# Side-chain replacements in an antibody Fv against a flatworm replication factor C protein

Target sequence: MVTSENVFKVCDEPHPMLVKQLLDECVKGQLSAAHKILRHLWTLGYSAEDILSILFRVLKNHPMEEYIKLEFLREVGLVHLRVAEGLGTHLQLAGLVARLCKVVLPGSAV

Starting Fv: VH: QVQLQQSDAELVKPGASVKISCKASGYTFTSYEMHWAKQKPEQGLEWIGYIDPGSGGTKYNEKFKGKATLTADKSSSTAYMQLNSLTSEDSAVYFCKRRPIAHWGQGTTLTVSS VL: DIQMTQSPASLSVSVGETVTITCRASENIDDFLAWYQQKQGKSPQLLVYAASFLADGVPSRFSGSGSGTQYSLKINSLQSEDFGSYYCQHYYRLPWTFGGGTRLEIK

A model of the two together, with the target as the first chain:
Amino acid sequence: MVTSENVFKVCDEPHPMLVKQLLDECVKGQLSAAHKILRHLWTLGYSAEDILSILFRVLKNHPMEEYIKLEFLREVGLVHLRVAEGLGTHLQLAGLVARLCKVVLPGSAV
Amino acid sequence: QVQLQQSDAELVKPGASVKISCKASGYTFTSYEMHWAKQKPEQGLEWIGYIDPGSGGTKYNEKFKGKATLTADKSSSTAYMQLNSLTSEDSAVYFCKRRPIAHWGQGTTLTVSS
Amino acid sequence: DIQMTQSPASLSVSVGETVTITCRASENIDDFLAWYQQKQGKSPQLLVYAASFLADGVPSRFSGSGSGTQYSLKINSLQSEDFGSYYCQHYYRLPWTFGGGTRLEIK
């Protein structure tokens, strides 16, 4: 029997598929598409901490090349630290998305 | 669980003011904007404005500037909306809602009579 | 201000039927759209956000679609508990505005 407790942790977390789409666009290097999804999350009212928490969780299980995943985890962790230190702005998250897209670009900052 | 408990229905005379409360529980009050909306019986919903309870910063729909004043009390986790110079056009149900867009108070019916 | 035009204003349908409600924005809102259900005397409840994502706990018979200026909410195999009013809302930029609503009545 499904109880109301199946929604009892009615979390204000973003739908996981939206976060998966964000990661897919980052893996493709599609900066503009990735930033649009981030704007959705931000304008829905999620805090930087909310977005980073779900991003970590989804990223750990997202299918992608191992070295890309490790670099993404590193970048997300670094931004998460800055947010914990009180730098939780939209600009920090936009910078994160840009750096994730750069991980996959040939011969650049990767 | 997130709950937004609004104050009871009000019956008031034209020209008066009213202050509707919205007490929040189940989350960190200062972390999320509190929005307000108006719904008249035969009409749709109108967005009034929001307050950031952490900073006290507000934004208003131009239609409600001068009519509505939004405040918040961090110590009681309560948001307030004051409506001034009431007329029969202000008779409506007023909702508080927290962002994200999923959490609404139960509504407060305001009746401004003759 | 972005204007949201919602149609139809009311529908009378039987249990088991499929219903489509539409919402047109006066300018591109880029999928920044939510749908709400409101039962008589209750507060609105979120059904869909970002045009097509179902809120937690919403039955899969509901679906949202559309892009740009044209959006739809579809209810497959209508149930008796689905009667009430439905509203779209954009959140593309302030001020946020709602559609005029659709009253769904069960025959």

The target is a replication factor C C-terminal domain-containing protein from Platyhelminthes. The site spans helical residues M17 to Q21 and K36 to L44, with loops around D12, H15, G45 and Y46. In the starting design, the light chain covers the helices while CDR-H3 meets target D12 and T43 to Y46.

Binder residues are marked heavy or light, and unmarked residues belong to the target. Numbering runs sequentially along each chain. Every structure and binding outcome here is computed, and none is measured. The baseline is the best design so far.

## Trial 1: heavy P100A, heavy A102L, light D56N

In this variant, predicted recognition of the target is better. Heavy A100 trades proline's contact with Y46 for a backbone hydrogen bond to T43. Heavy L102 bonds backbone to backbone with L44 and rests against G45 and Y46, where alanine had no lasting contact. Light N56 turns a glancing contact with C11 into a hydrogen bond.

The pose shifts, and heavy R98 exchanges its D12 salt bridge for a bond to the G45 backbone. Closer backbone pairing may explain the gain, though no replacement is isolated. All three enter the baseline.

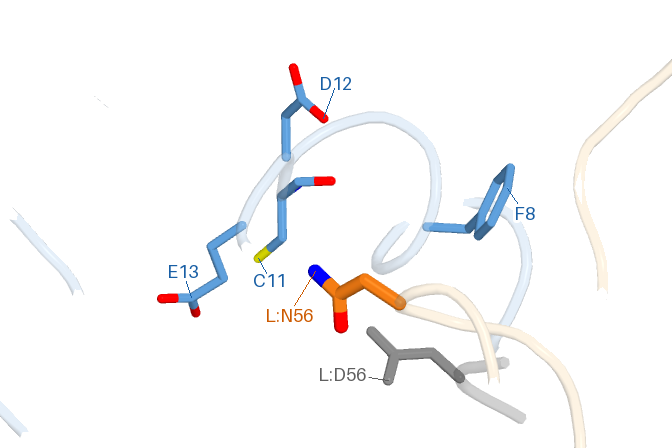
Light D56N near target C11 and D12, with the old side chain gray, the new one orange and target residues blue. Throughout, dashed lines are the polar contacts of just the one model drawn; the text follows the consensus of the predictions, so the two can differ.

## Trial 2: light F53Y

When introduced into the baseline, light F53Y has essentially no effect on predicted binding. The ring still covers H15, M17 and L18 and adds a hydrogen bond to Q21, which may merely replace one to water. The baseline stays.

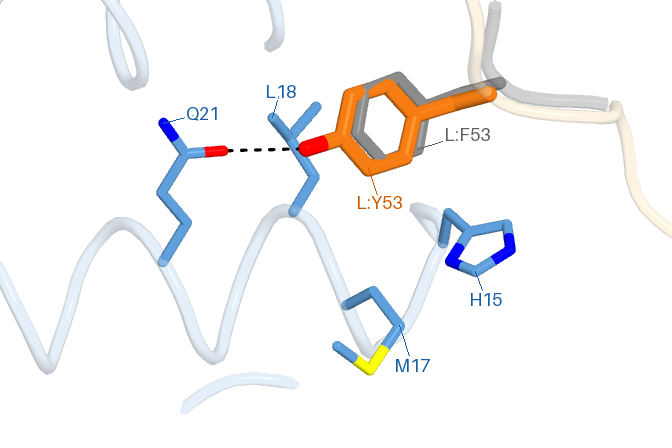
Light F53Y beside target H15, M17, L18 and Q21.

## Trial 3: heavy Y32E, light L54I, light Y91F

These replacements make the Fv bind far worse in the prediction, and no reliable pose emerges. In the baseline, heavy Y32 bonds to the A48 backbone and light Y91 to H40, while light L54 only grazes H15. Losing either tyrosine could be responsible. None is kept.

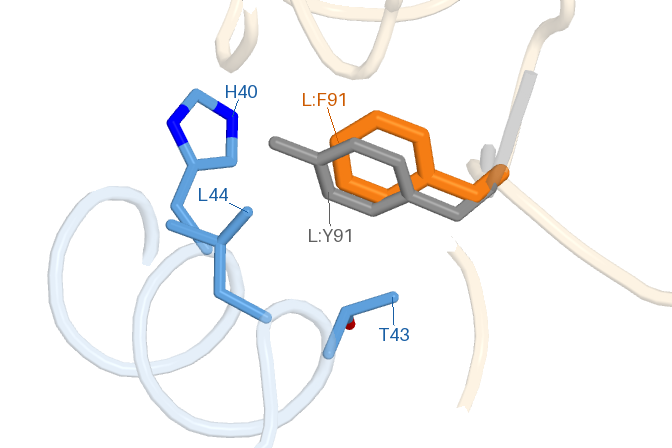
Light Y91F beside target H40, T43 and L44.

## Trial 4: heavy Y32S, light F32L, light Y49L

Predicted recognition is far poorer in this variant, which cannot be placed with confidence. It removes the rings that heavy Y32 lays against W42, light F32 against R39 and H40, and light Y49 against L18 and L44. Their individual costs are unresolved, and the baseline stands.

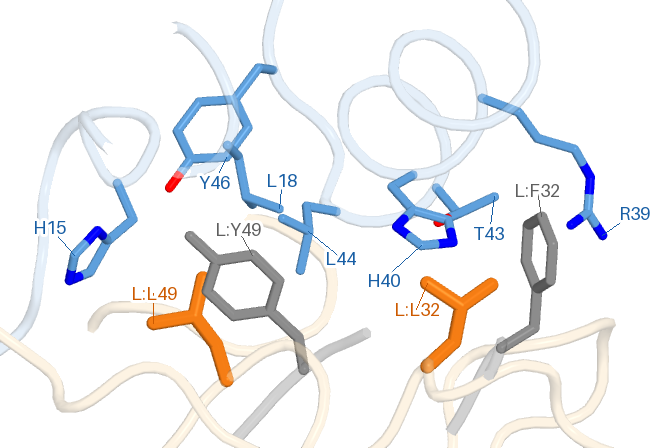
Light Y49L and light F32L near target H15, L18, R39, H40 and L44.

## Trial 5: heavy H103F

Introducing heavy H103F leaves modelled binding about the same. Histidine's hydrogen bond to D12 gives way to a faint contact with G45, suggesting that the bond contributes little. The baseline keeps histidine.

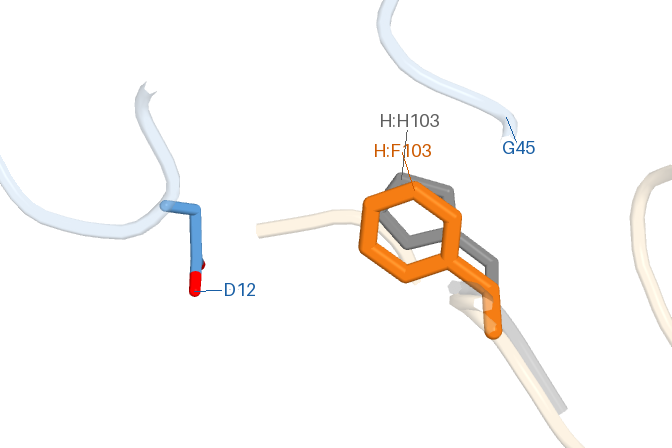
Heavy H103F near target D12 and G45.

## Trial 6: heavy R99G

With heavy R99G, the Fv is predicted to bind much as before. Arginine bonds to the W42 backbone and lies against W42 and G45, whereas glycine only skims T43 to G45. The side chain seems dispensable, although a new contact between heavy Q1 and target K9 may compensate. The baseline stays.

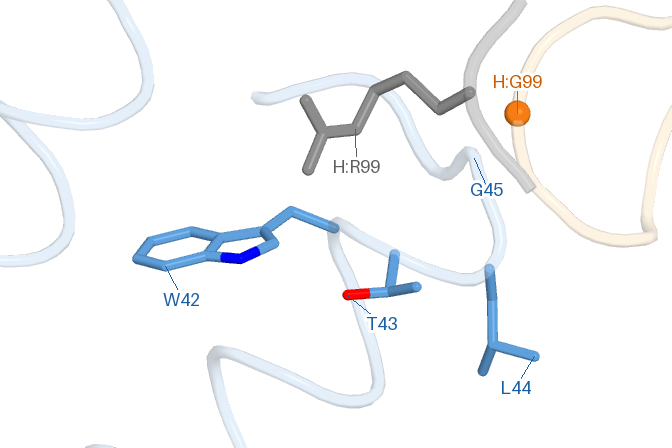
Heavy R99G beside target W42 to G45.

## Trial 7: heavy R99W, light A50G, light F53S

In this variant, computed recognition is far poorer, with no dependable pose. Tryptophan may crowd W42, or the smaller light-chain residues may give up useful contact with H40 and with H15, M17 and L18. The set is dropped.

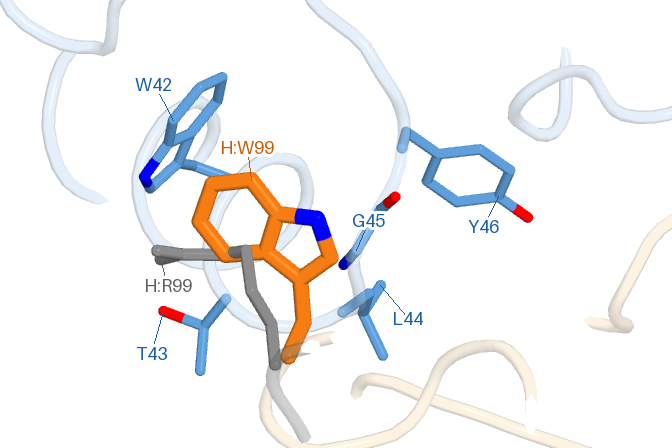
Heavy R99W, laid onto the baseline pose, near target W42 to Y46.

## Trial 8: heavy R99H, light F53Y, light W96Y

Introduced together, these replacements improve predicted binding. Heavy H99 preserves arginine's contacts with W42 and G45, light Y53 adds the Q21 hydrogen bond, and light Y96 meets T43 as tryptophan does. Light F53Y is neutral alone, so the gain presumably involves one or both of its companions. All three join the baseline.

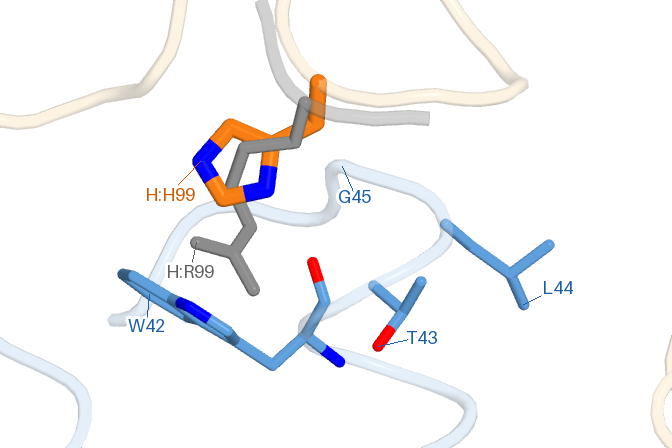
Heavy R99H beside target W42 to G45.

## Trial 9: heavy L102Y, light A50L, light Y53S

This set makes modelled binding far worse. The pose shifts, and heavy Y102 bonds to Y46 but loses leucine's backbone pairing with L44. Light S53 gives up the ring's contacts with H15, M17 and L18, while light L50 still meets H40. Either loss could matter, and the baseline stands.

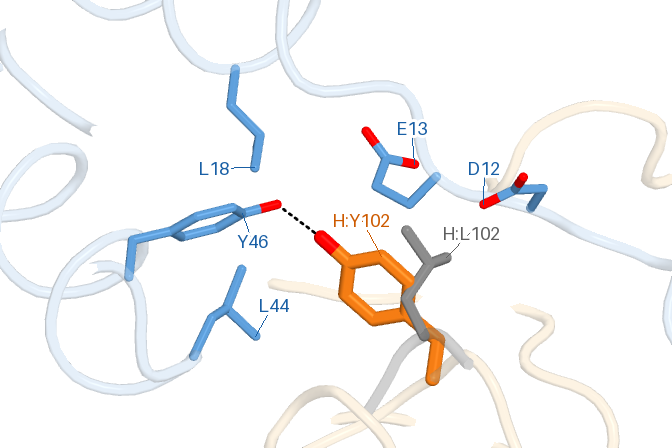
Heavy L102Y near target D12, L44 and Y46, with the old binder laid onto the new pose.

## Trial 10: light Y49F

In the light Y49F variant, predicted recognition is far poorer, and no trustworthy pose remains. This framework residue loses only its hydroxyl, which points to its hydrogen bond with the H15 backbone as an anchor. Tyrosine stays.

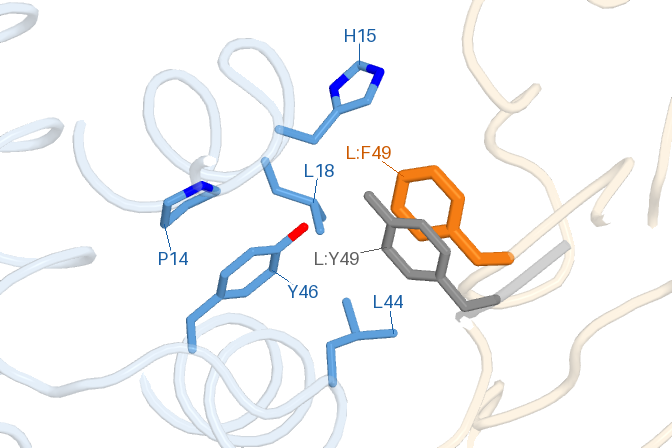
Light Y49F beside target H15, L18, L44 and Y46.

## Trial 11: light D30R, light Y49W, light N56H

When introduced together, these severely impair predicted binding and leave the pose uncertain. Light R30 puts a positive charge where aspartate pairs with K36, and light W49 lacks the tyrosine hydroxyl. Both are plausible causes, whereas light N56 only brushes C11 and E13 in the baseline. None is kept.

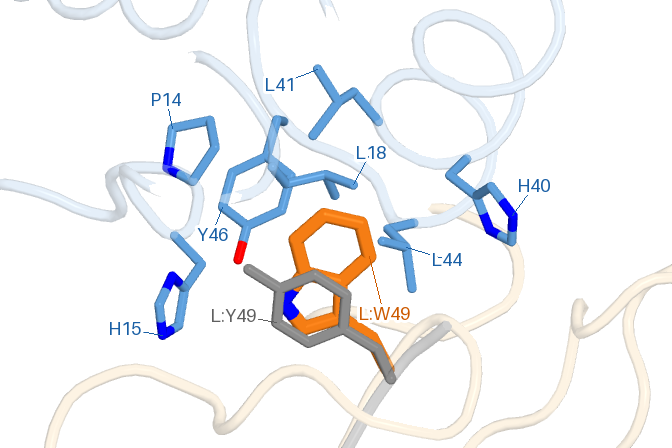
Light Y49W, laid onto the baseline pose, near target H15, L18 and L44.

## Trial 12: heavy I101A

Heavy I101A makes the Fv bind far better in the prediction. Alanine retains isoleucine's contact with L44 and adds a backbone-to-backbone hydrogen bond to it. Heavy A100 also regains contact with T43, and heavy L102 with G45. Removing the branched side chain probably lets the loop settle closer to the helix end, where carbonyl groups are typically free to bond. This becomes the baseline.

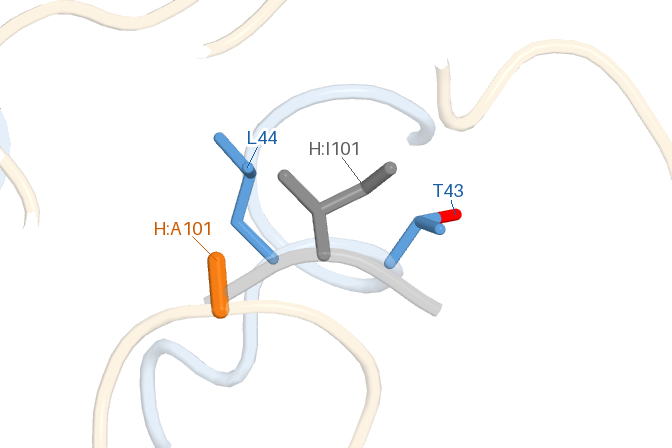
Heavy I101A beside target T43 and L44.

## Trial 13: heavy L102I, light D31Y, light A55F

Predicted recognition is intact in this variant, though no better. Heavy I102 preserves the backbone bond to L44, and light Y31 remains peripheral. Light F55 reaches Y46, which alanine does not, without evident net benefit. The baseline stays.

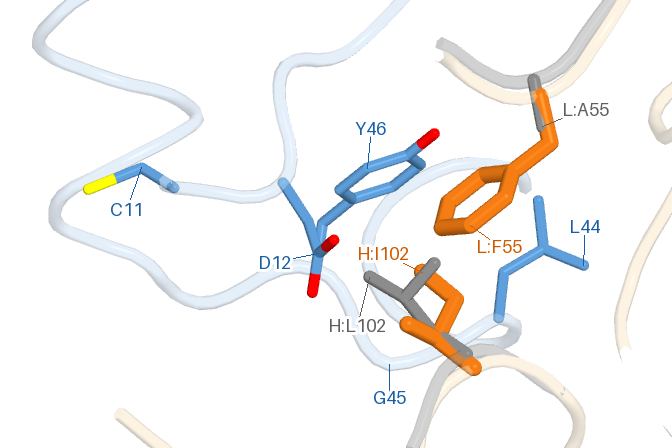
Heavy L102I and light A55F near target D12, L44, G45 and Y46.

## Trial 14: heavy L102F

Introducing heavy L102F greatly impairs modelled binding. Phenylalanine touches L44 but loses leucine's backbone bond to it, along with the contacts to D12, G45 and Y46. The ring is probably too bulky for a space that accepts leucine or isoleucine. Leucine stays.

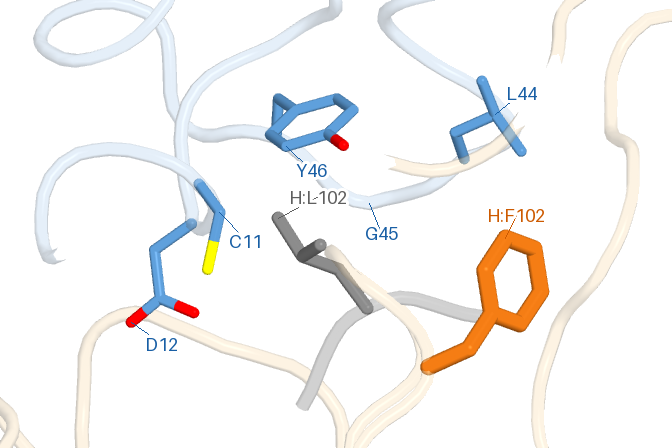
Heavy L102F near target D12, L44, G45 and Y46.

## Trial 15: heavy L102F, light Y49F, light A50G

With this set, the Fv is expected to bind far worse. In a shifted pose, heavy F102 loses the L44 backbone bond, light F49 touches H15 without bonding, and light G50 hardly reaches H40. The first two replacements are each damaging alone, so the glycine's share is unknown. None is kept.

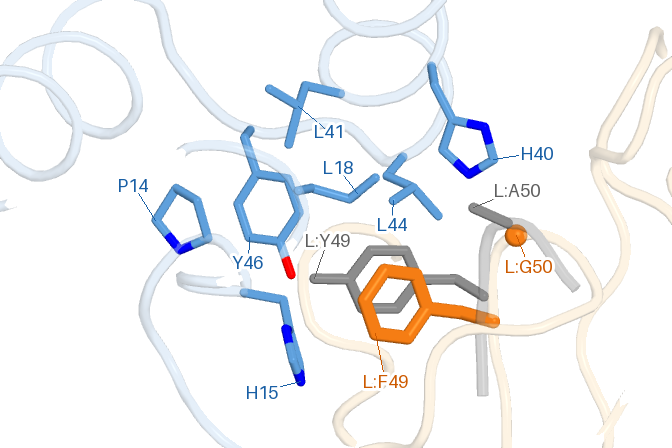
Light Y49F and light A50G near target H15, L18, H40 and L44.

## Trial 16: heavy R98Y

In the heavy R98Y variant, predicted recognition is poorer. Tyrosine keeps a hydrogen bond to the G45 backbone and even adds packing there, so the contacts do not explain the decline. Arginine stays.

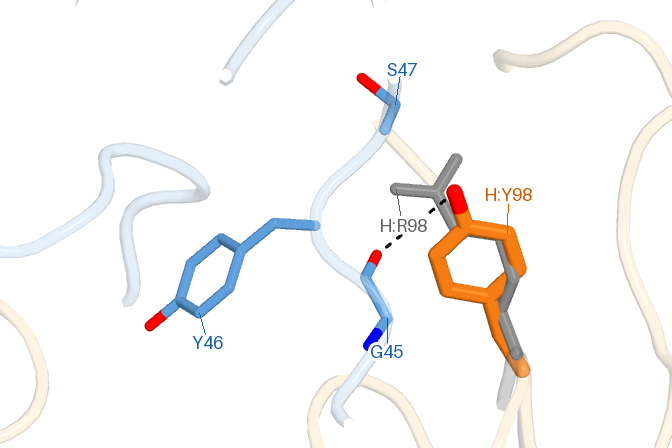
Heavy R98Y beside target G45, Y46 and S47.

## Trial 17: heavy H99M, heavy A101F, heavy L102A

Introduced together, these sharply impair computed binding. Heavy M99 stays against the target but loses the W42 hydrogen bond. Heavy F101 and heavy A102 hold no lasting contact, so their backbone pairing with L44 disappears. Bulk at heavy position 101 may push the loop away, though this trial does not isolate it. The baseline stands.

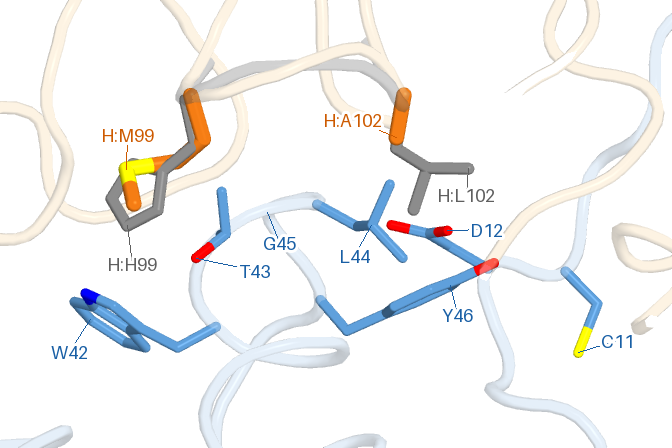
Heavy H99M and heavy L102A near target D12 and W42 to Y46.

## Trial 18: heavy H99I, heavy L102A, light N56D

These replacements make predicted binding far worse, with no reliable pose. The heavy I99 side chain cannot hydrogen bond, heavy A102 lacks leucine's reach toward Y46, and light D56 returns a negative charge near E13. Any of these may contribute, and none is kept.

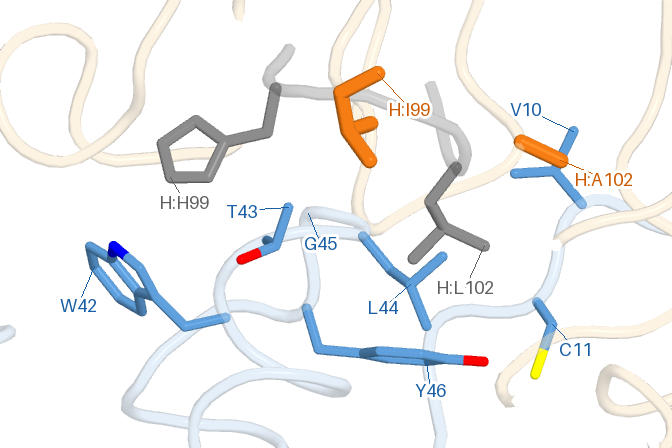
Heavy L102A and heavy H99I, laid onto the baseline pose, near target C11 and W42 to Y46.

## The final design

The best design comes from trial 12 and is predicted to bind far better than the start, with a confidently modelled interface. It carries heavy R99H, heavy P100A, heavy I101A, heavy A102L, light F53Y, light D56N and light W96Y.

Final Fv: VH: QVQLQQSDAELVKPGASVKISCKASGYTFTSYEMHWAKQKPEQGLEWIGYIDPGSGGTKYNEKFKGKATLTADKSSSTAYMQLNSLTSEDSAVYFCKRHAALHWGQGTTLTVSS VL: DIQMTQSPASLSVSVGETVTITCRASENIDDFLAWYQQKQGKSPQLLVYAASYLANGVPSRFSGSGSGTQYSLKINSLQSEDFGSYYCQHYYRLPYTFGGGTRLEIK

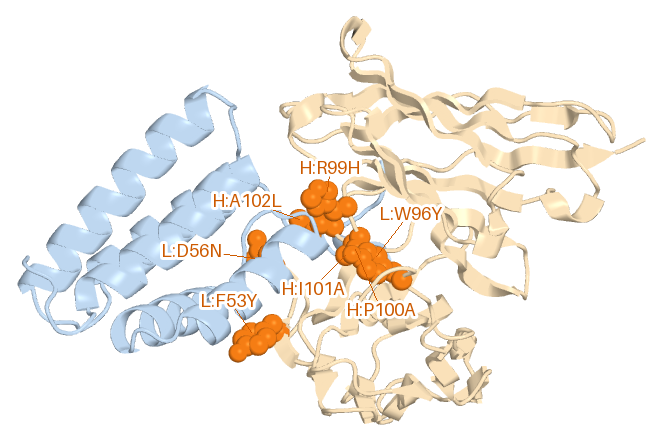
The final complex, with the target pale blue, the binder pale orange and side chains that differ from the start as orange spheres.

## What this target wants

The predictions favor a CDR-H3 whose backbone pairs with target T43 and L44. That fit goes with alanine at heavy positions 100 and 101, the latter supported by a single replacement, and leucine or isoleucine at heavy 102. Arginine is preferred over tyrosine at heavy 98, while heavy 99 tolerates glycine and heavy 103 tolerates phenylalanine.

On the light chain, the clearest preference is tyrosine at position 49, bonded to the target H15 backbone. The favored design also keeps aromatic rings at heavy 32 and light 32, 53 and 91, and light D30 opposite target K36, although the evidence for these comes from grouped replacements.

The predictions argue against bulk at heavy 101, aromatic rings at heavy 102 and loss of the light Y49 hydroxyl. Extra peripheral contacts appear to count for less than close hydrogen bonding to the target's backbone.